Nanobody designs against a Dactylosporangium phosphopantetheine-binding protein

A serine at the start of a helix, flanked by isoleucine and tyrosine, marks this site on a phosphopantetheine-binding protein from Dactylosporangium. The structures and binding effects below are computed predictions, with no experimental measurements behind them.

Target sequence, possibly a single domain: MSVDVERDALREELFAMVSRSTGGALESGESFGVATEFPDTGMTSISYLELIDGLETKYGVVVDLESDGLRLTSIDKVVDFLLEQGVAA

Starting nanobody: QVQLQESGGGLVQAGGSLRLSCAASGTTSDFVLGGWYRQAPGKQREWVAGILGNFFADYADFVKGRFTISRDNAKNTVFLQMNSLKPEDTAVYYCNRARRRRRDDFVPWGKGTQVTVSS

Modelled complex:
Amino acid sequence: MSVDVERDALREELFAMVSRSTGGALESGESFGVATEFPDTGMTSISYLELIDGLETKYGVVVDLESDGLRLTSIDKVVDFLLEQGVAA
Amino acid sequence: QVQLQESGGGLVQAGGSLRLSCAASGTTSDFVLGGWYRQAPGKQREWVAGILGNFFADYADFVKGRFTISRDNAKNTVFLQMNSLKPEDTAVYYCNRARRRRRDDFVPWGKGTQVTVSS
């Protein structure tokens, strides 16, 4: 499976996770894409932490919130992190 | 071990303002302070506000835009600006990490700072 296909699969999964963490407030589209910064969307600290908790549960990764979690501020930044951790879609 | 020291509390009249501060010291493993909590006599400690980085701030409904959480750039200090204070805001205020759903990685609580709002 090519890296581009793996990226697209992870992106799709992450959009679903963000939708769930925000109660449907953020959905993929013109105003929310793979490079959109979560802080620019009005995402709350509770929703962001729910996303981080979901990443740990679904992918088995450990996110150090003090050093790593504050860098994970867009879909593609999260994809890059997951690929660094060896996660496959 | 991280040690937390809250300050800035006091006695104020209803409608008044206070600015709370929290400093973290101890362990070399720095971390992001990001939560304010409070406990009134006979009640459980409750979450008041959270902040992550410079961007993700949120608040309990009962503060209704009266409180503002902020962080120092040095990342060892967090603040709570409290405006339009009401008698029901009377409590000991504590700081710690931001609230998290799946795990509770709070460091040992400090002594807190007393806020007393008279009518």
């Amino acid at each position: 499976m090519s890296v581009d296909v793996e990226r697209d699969a992870l992106r799709e999964e992450l959009f679903a996770m963000v939708s769930r963490s925000t109660g449907g407030a953020l959905e993929s589209g013109e105003s929310f894409g793979v490079a959109t910064e979560f802080p620019d969307t009005g995402m709350t600290s509770i929703s962001y932490l729910e996303l981080i908790d979901g990443l740990e549960t679904k992918y088995g990764v450990v996110v150090d919130l003090e050093s790593d979690g504050l860098r994970l501020t867009s879909i593609d930044k999260v994809v890059d992190f997951l690929l660094e951790q060896g996660v496959a879609a | 071990q991280v040690q937390l020291q809250e300050s800035g509390g006091g006695l104020v009249q209803a409608g008044g303002s206070l600015r709370l501060s929290c400093a973290a010291s101890g362990t070399t493993s720095d971390f992001v302070l990001g939560g304010w909590y409070r406990q009134a006599p006979g009640k459980q400690r409750e979450w008041v506000a959270g902040i992550l980085g410079n961007f993700f701030a949120d608040y309990a409904d009962f503060v209704k835009g009266r409180f503002t959480i902020s962080r120092d750039n040095a990342k060892n200090t967090v603040f709570l600006q409290m405006n339009s204070l009401k008698p029901e805001d009377t409590a000991v205020y504590y700081c710690n990490r931001a609230r998290r759903r799946r795990r509770d990685d709070f460091v040992p609580w400090g002594k807190g700072t007393q806020v007393t709002v008279s009518s």

Numbering is sequential along each chain, with no antibody scheme applied. Every change is in the nanobody, whose binding loops are CDR1, CDR2 and CDR3, and each design is made from and compared with the best design so far.

1. What does R103I do in CDR3, where the arginine forms a salt bridge with target E56? Prediction: It impairs binding, and the model cannot place the nanobody reliably. Isoleucine cannot pair with a carboxylate, and the starting pose may depend on that pairing. The starting design stays.

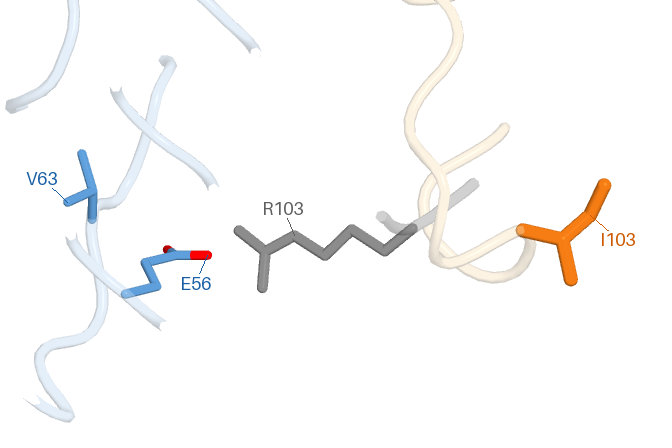
R103I and target E56 and V63, with the old side chain gray, the new one orange and target residues blue. Throughout, dashed lines are the polar contacts of just the one model drawn; the text follows the consensus of the predictions, so the two can differ.

2. Can R97Y matter, when this CDR3 arginine has no lasting contact with the target? Prediction: Binding improves, making this the best design so far. The tyrosine makes no lasting contact either, but the pose shifts. Nanobody L33 gains target I46 and L49, and nanobody F55 moves from target P39 to Y48, while nanobody W47 leaves target I46 and nanobody L52 leaves target S45. The effect is presumably indirect, perhaps through loop shape.

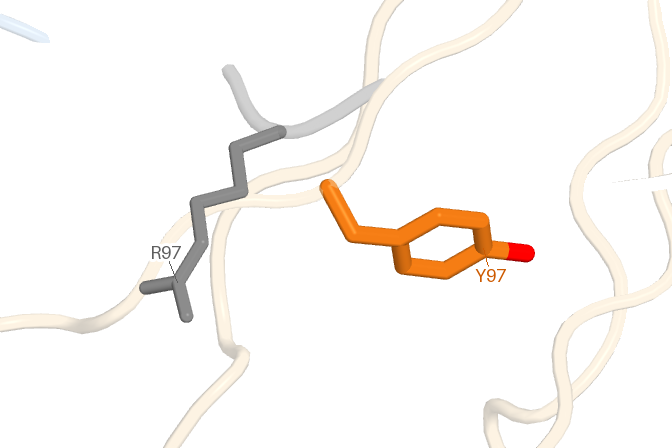
R97Y, with no target residue near enough to draw.

3. How do V32K, F56Y, R101H and R102Q fare together? In CDR1, V32 grazes target L49. In CDR2, F56 lies against target F38, P39, M43, T44, S45 and Y48. In CDR3, R101 forms salt bridges with target D53 and E56, while R102 has no regular partner. Prediction: This design is more likely to bind, and all four changes are carried forward. In a shifted pose, K32 lays its chain along target L49, I52 and L65 and pairs its charge with target E56. Y56 keeps much of the old ring's footprint and adds a hydrogen bond to the target M43 backbone. H101 meets target I46, L49, E50 and D53, Q102 stays free, and nanobody R100 loses its salt bridges. Lysine plausibly suits a hydrophobic patch with an acidic rim, but no single change can be credited.

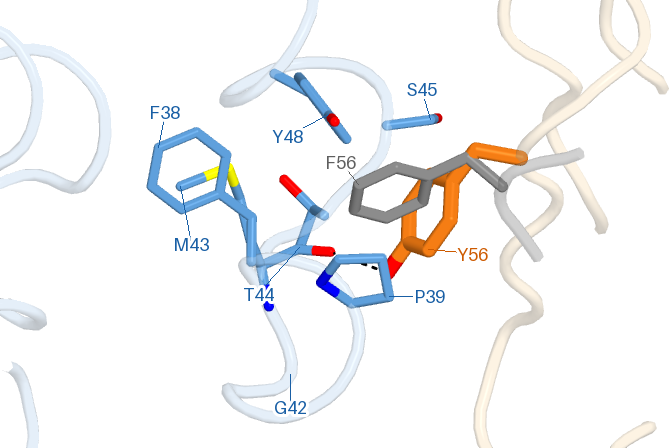
F56Y among target F38, P39, M43, T44, S45 and Y48.

4. What follows from L33F, G50V, D58E and R100K? L33 rests on target I46 and L49, and R100 on target D53. In CDR2, G50 just reaches target S45, while D58 sits against target T44 and hydrogen-bonds to the side chain and backbone of target S45. Prediction: Binding is greatly impaired, and the set is dropped. E58 keeps the hydrogen bonds and F33 touches target S45 and L49, but V50 and K100 find no stable partners. Nanobody K32 loses target I52, E56 and L65. Extra bulk near the serine may displace the nanobody, though the changes cannot be separated.

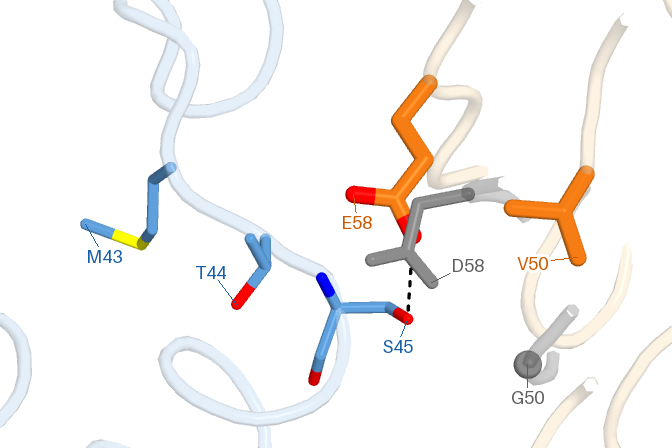
D58E and G50V near target M43, T44 and S45.

5. What about Y56S, where the tyrosine contacts target P39, M43, S45 and Y48? Prediction: The design is far less likely to bind, and no dependable pose emerges. Serine keeps a hydroxyl but probably lacks the reach to meet the target M43 backbone or fill the space the ring occupied. Y56 stays.

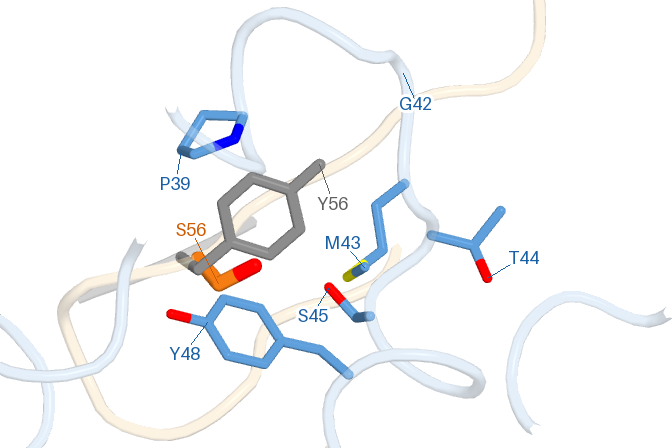
Y56S with target P39, M43, S45 and Y48.

6. How does F55R affect CDR2, where the phenylalanine nestles against target Y48, L65, G69 and L70? Prediction: It impairs binding severely, leaving the placement uncertain, so F55 is retained. This patch is largely nonpolar, and burying a charge there is likely to be costly.

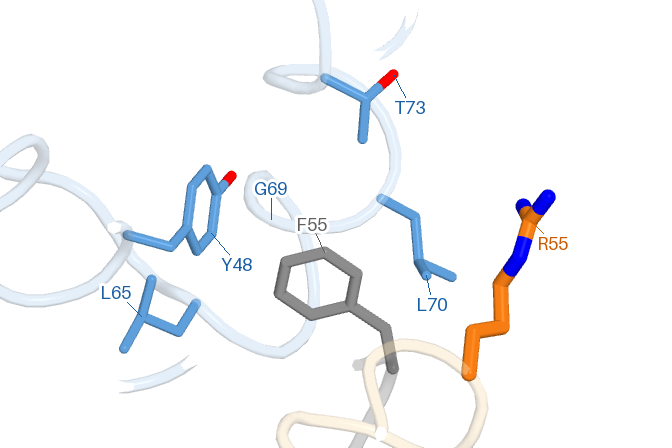
F55R beside target Y48, L65, G69, L70 and T73.

7. What happens with N54T, F55V, Y56K and D58V, all in CDR2? N54 brushes target E66, the two rings flank target Y48, and D58 hydrogen-bonds to target S45. Prediction: Binding is much less likely, the model settles on no pose, and the changes are discarded. Both rings and the hydrogen-bonding carboxylate disappear at once, and any of these losses could contribute.

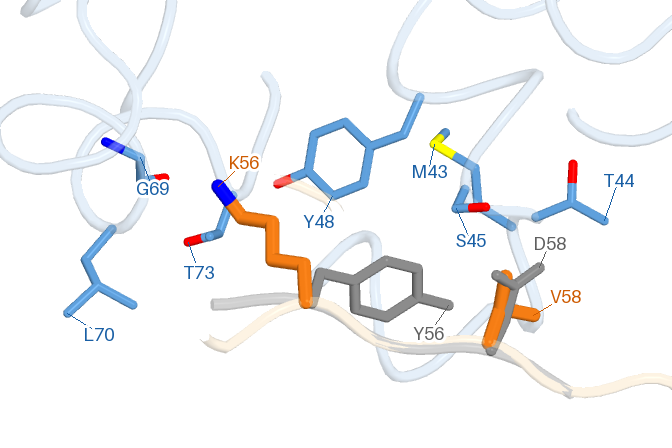
Y56K and D58V with target M43, T44, S45 and Y48.

8. What does Y56L do to the tyrosine's place between target P39, M43, S45 and Y48? Prediction: It sharply impairs binding, with no trustworthy pose, and is not kept. Since the earlier phenylalanine occupies this spot while serine and leucine both fare badly, the position seems to need a flat aromatic ring beyond mere hydrophobicity.

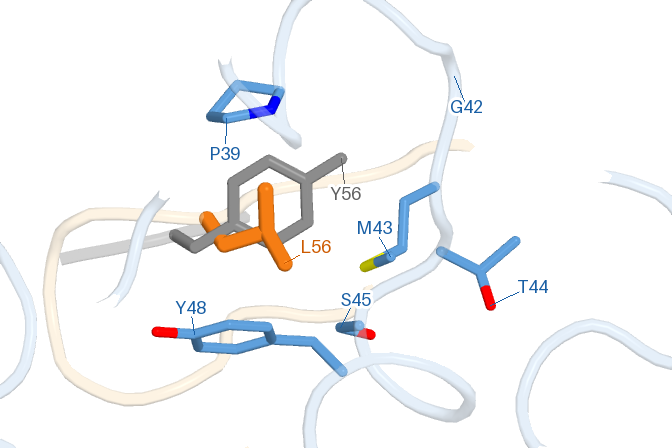
Y56L amid target P39, G42, M43, S45 and Y48.

9. What is the effect of H101K? The histidine touches target I46, L49 and E50, and has a backbone hydrogen bond with target D53. Prediction: Binding is about unchanged, and H101 remains. The lysine makes no persistent contact despite the nearby acids, while nanobody L33 picks up target S45. The histidine's contacts apparently contribute little.

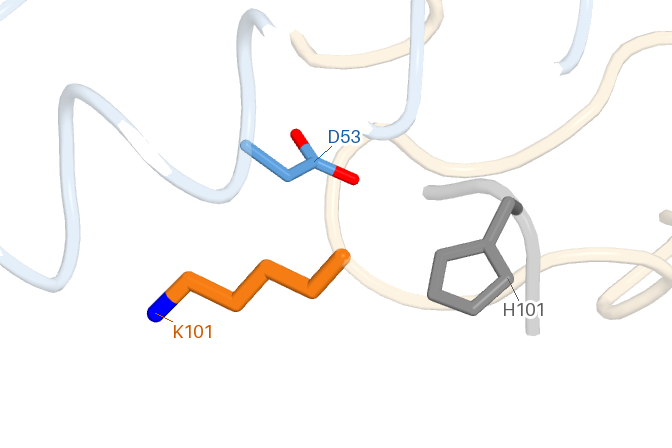
H101K near target D53.

10. Where do F31Y, R100K, H101G and R103P lead? F31, in CDR1, and R103 have no consistent partners, R100 leans on target D53, and H101 spans target I46, L49, E50 and D53. Prediction: The design is about as likely to bind as before and is not adopted. Y31 and P103 make no lasting contacts, K100 skims target L49 and D53, and G101 skims target L49. This stretch of CDR3 appears tolerant.

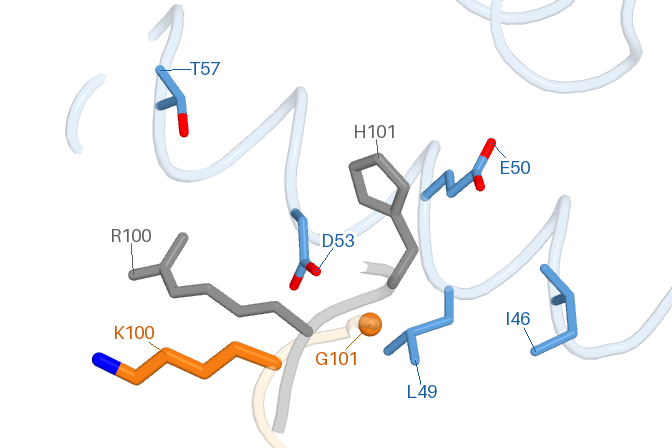
H101G and R100K with target I46, L49, E50, D53 and T57.

11. How does the nanobody respond to L33M, L52Y, G53A and R100H? L33 contacts target I46 and L49. In CDR2, L52 sits on target Y48, L49 and L65, and G53 grazes target L65. R100 touches target D53. Prediction: Binding is heavily impaired, no reliable pose is found, and the set is rejected. Larger side chains at 52 and 53 may crowd the hydrophobic centre, but neither is tested alone.

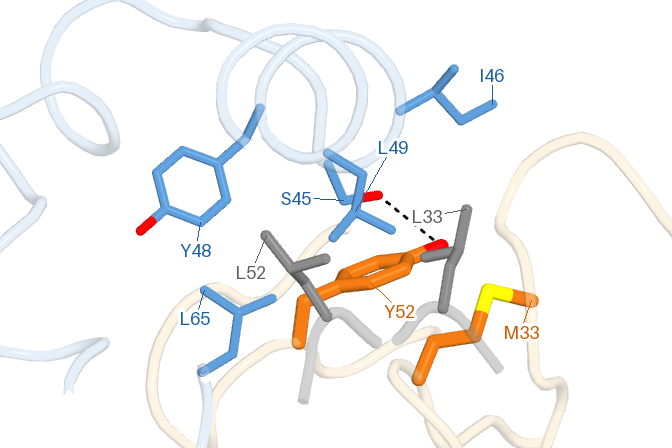
L52Y and L33M facing target S45, I46, Y48, L49 and L65.

12. What comes of D58Y, where the aspartate lies against target T44 and hydrogen-bonds to target S45? Prediction: The design is far less likely to bind and cannot be placed with confidence, so D58 stays. The first turn of a helix exposes backbone NH groups that suit a small carboxylate, and a bulky ring probably cannot serve them.

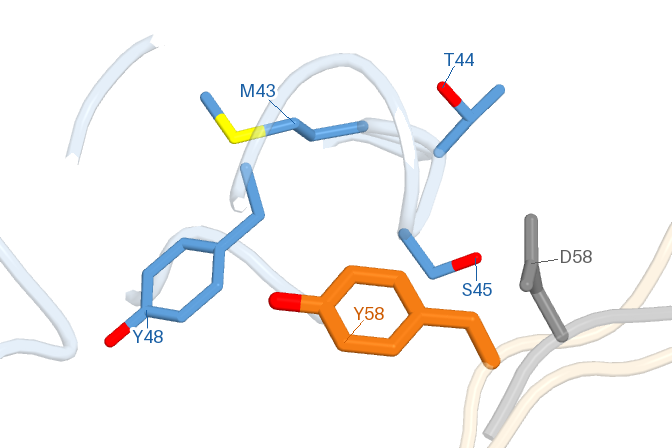
D58Y with target M43, T44, S45 and Y48.

13. And D58G, which removes that side chain from beside target T44 and S45? Prediction: Binding suffers greatly, and the change is dropped. Glycine only brushes target M43 and S45, with no hydrogen bonds. The pose shifts, and nanobody K32 gives up target L49, I52 and E56 for a salt bridge with target E66. The aspartate seems to fix the nanobody's orientation.

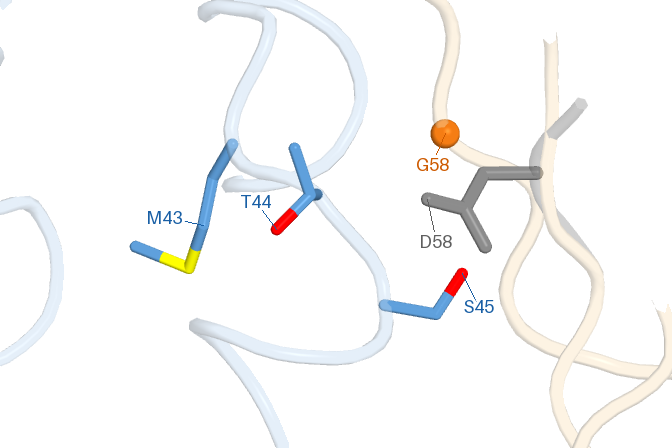
D58G next to target M43, T44 and S45.

14. What of D58N, which puts an amide where the carboxylate meets target T44 and S45? Prediction: It impairs binding, though less than tyrosine or glycine, and D58 is kept. Asparagine preserves the hydrogen bonds to target S45, yet the pose shifts and nanobody K32 again trades target E56 for E66. Negative charge probably matters at the partially positive start of this helix.

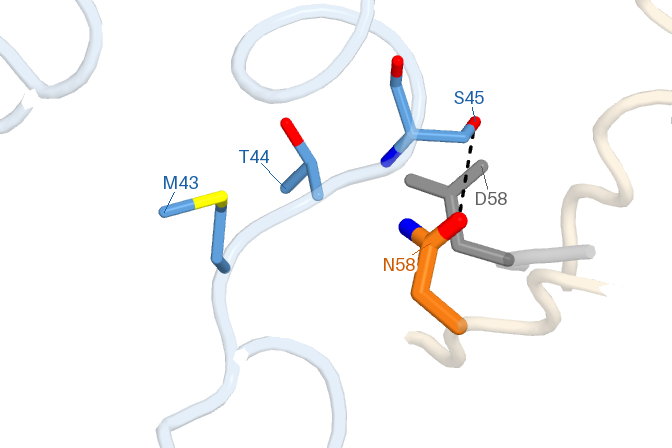
D58N alongside target M43, T44 and S45.

15. What does R100T do, given that the arginine touches target D53 without a salt bridge? Prediction: It improves binding and gives the best design so far. Threonine still touches target D53, and CDR3 residue F106 gains target I46 as nanobody L33 loses it. A shorter side chain may let the loop settle, but the contacts do not clearly explain the gain.

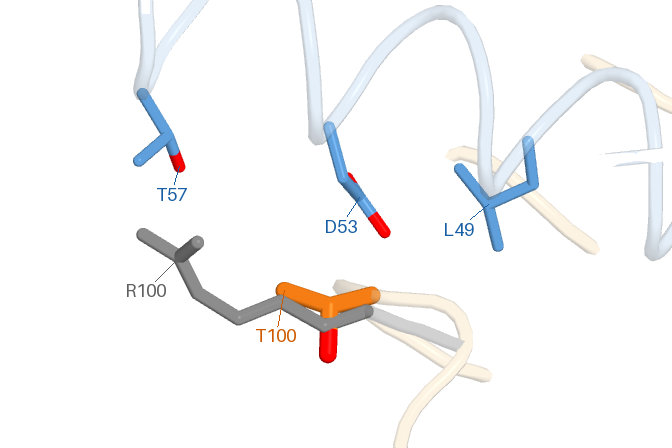
R100T with target L49, D53 and T57.

16. How does R103I fare now that the arginine has no regular target partner? Prediction: Binding is essentially the same, and R103 stays. Isoleucine is also unengaged, while nanobody L33 regains target I46. The same change likely hurts in design 1 because there it removes a salt bridge that this pose does not use.

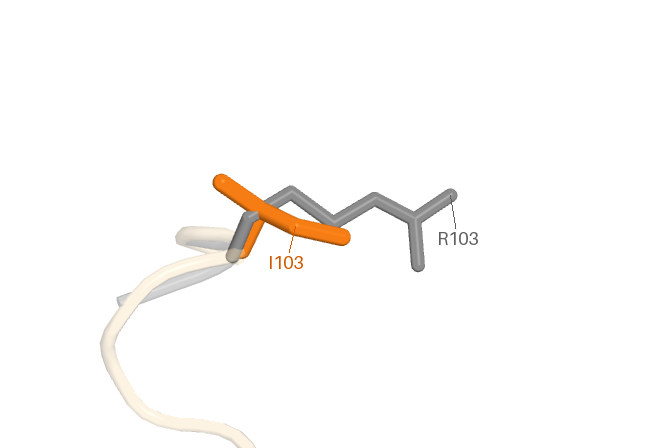
R103I, with no target residue within drawing range.

17. What results from K32V, T100K, H101G and F106D? K32 lies along target L49, I52, V63 and L65 and pairs with target E56. T100 touches target D53, H101 contacts target I46, L49, E50 and D53, and F106 covers target I46. Prediction: The design is much less likely to bind and is set aside. V32 keeps only target L49 and L65, and D106 has no stable contact. K100 takes over the salt bridge with target E56, and G101 retains a backbone hydrogen bond with target D53. Lost nonpolar packing may outweigh these polar links, though no change is isolated.

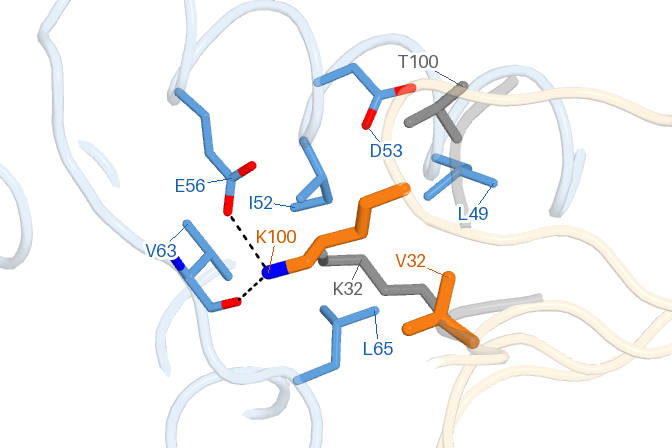
K32V and T100K with target L49, I52, D53, E56, V63 and L65.

The best overall is design 15, carrying V32K, F56Y, R97Y, R100T, R101H and R102Q. It is predicted to bind far better than the start, with moderate confidence in the modelled interface.

Final nanobody: QVQLQESGGGLVQAGGSLRLSCAASGTTSDFKLGGWYRQAPGKQREWVAGILGNFYADYADFVKGRFTISRDNAKNTVFLQMNSLKPEDTAVYYCNYARTHQRDDFVPWGKGTQVTVSS

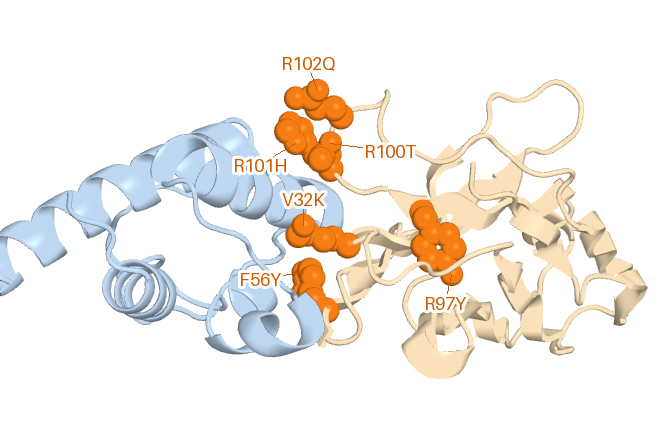
The final complex, with the target pale blue, the nanobody pale orange and changed side chains as orange spheres.

What does this target want from a binder? The predictions favor an interface carried by CDR2: aspartate at 58 to hydrogen-bond with target S45, an aromatic ring at 56 against target P39, M43 and Y48, and phenylalanine at 55 on target Y48, L65 and L70. Leucines at 33 and 52 cover target L49, and lysine at 32 crosses the hydrophobic patch to target E56, though these positions are only changed in groups. In CDR3, the predictions favor tyrosine at 97 and threonine at 100 over arginine, while 101 and 103 look tolerant in the later pose. They argue against a positive charge at 55, losing the ring at 56, and making 58 bulky, tiny or neutral.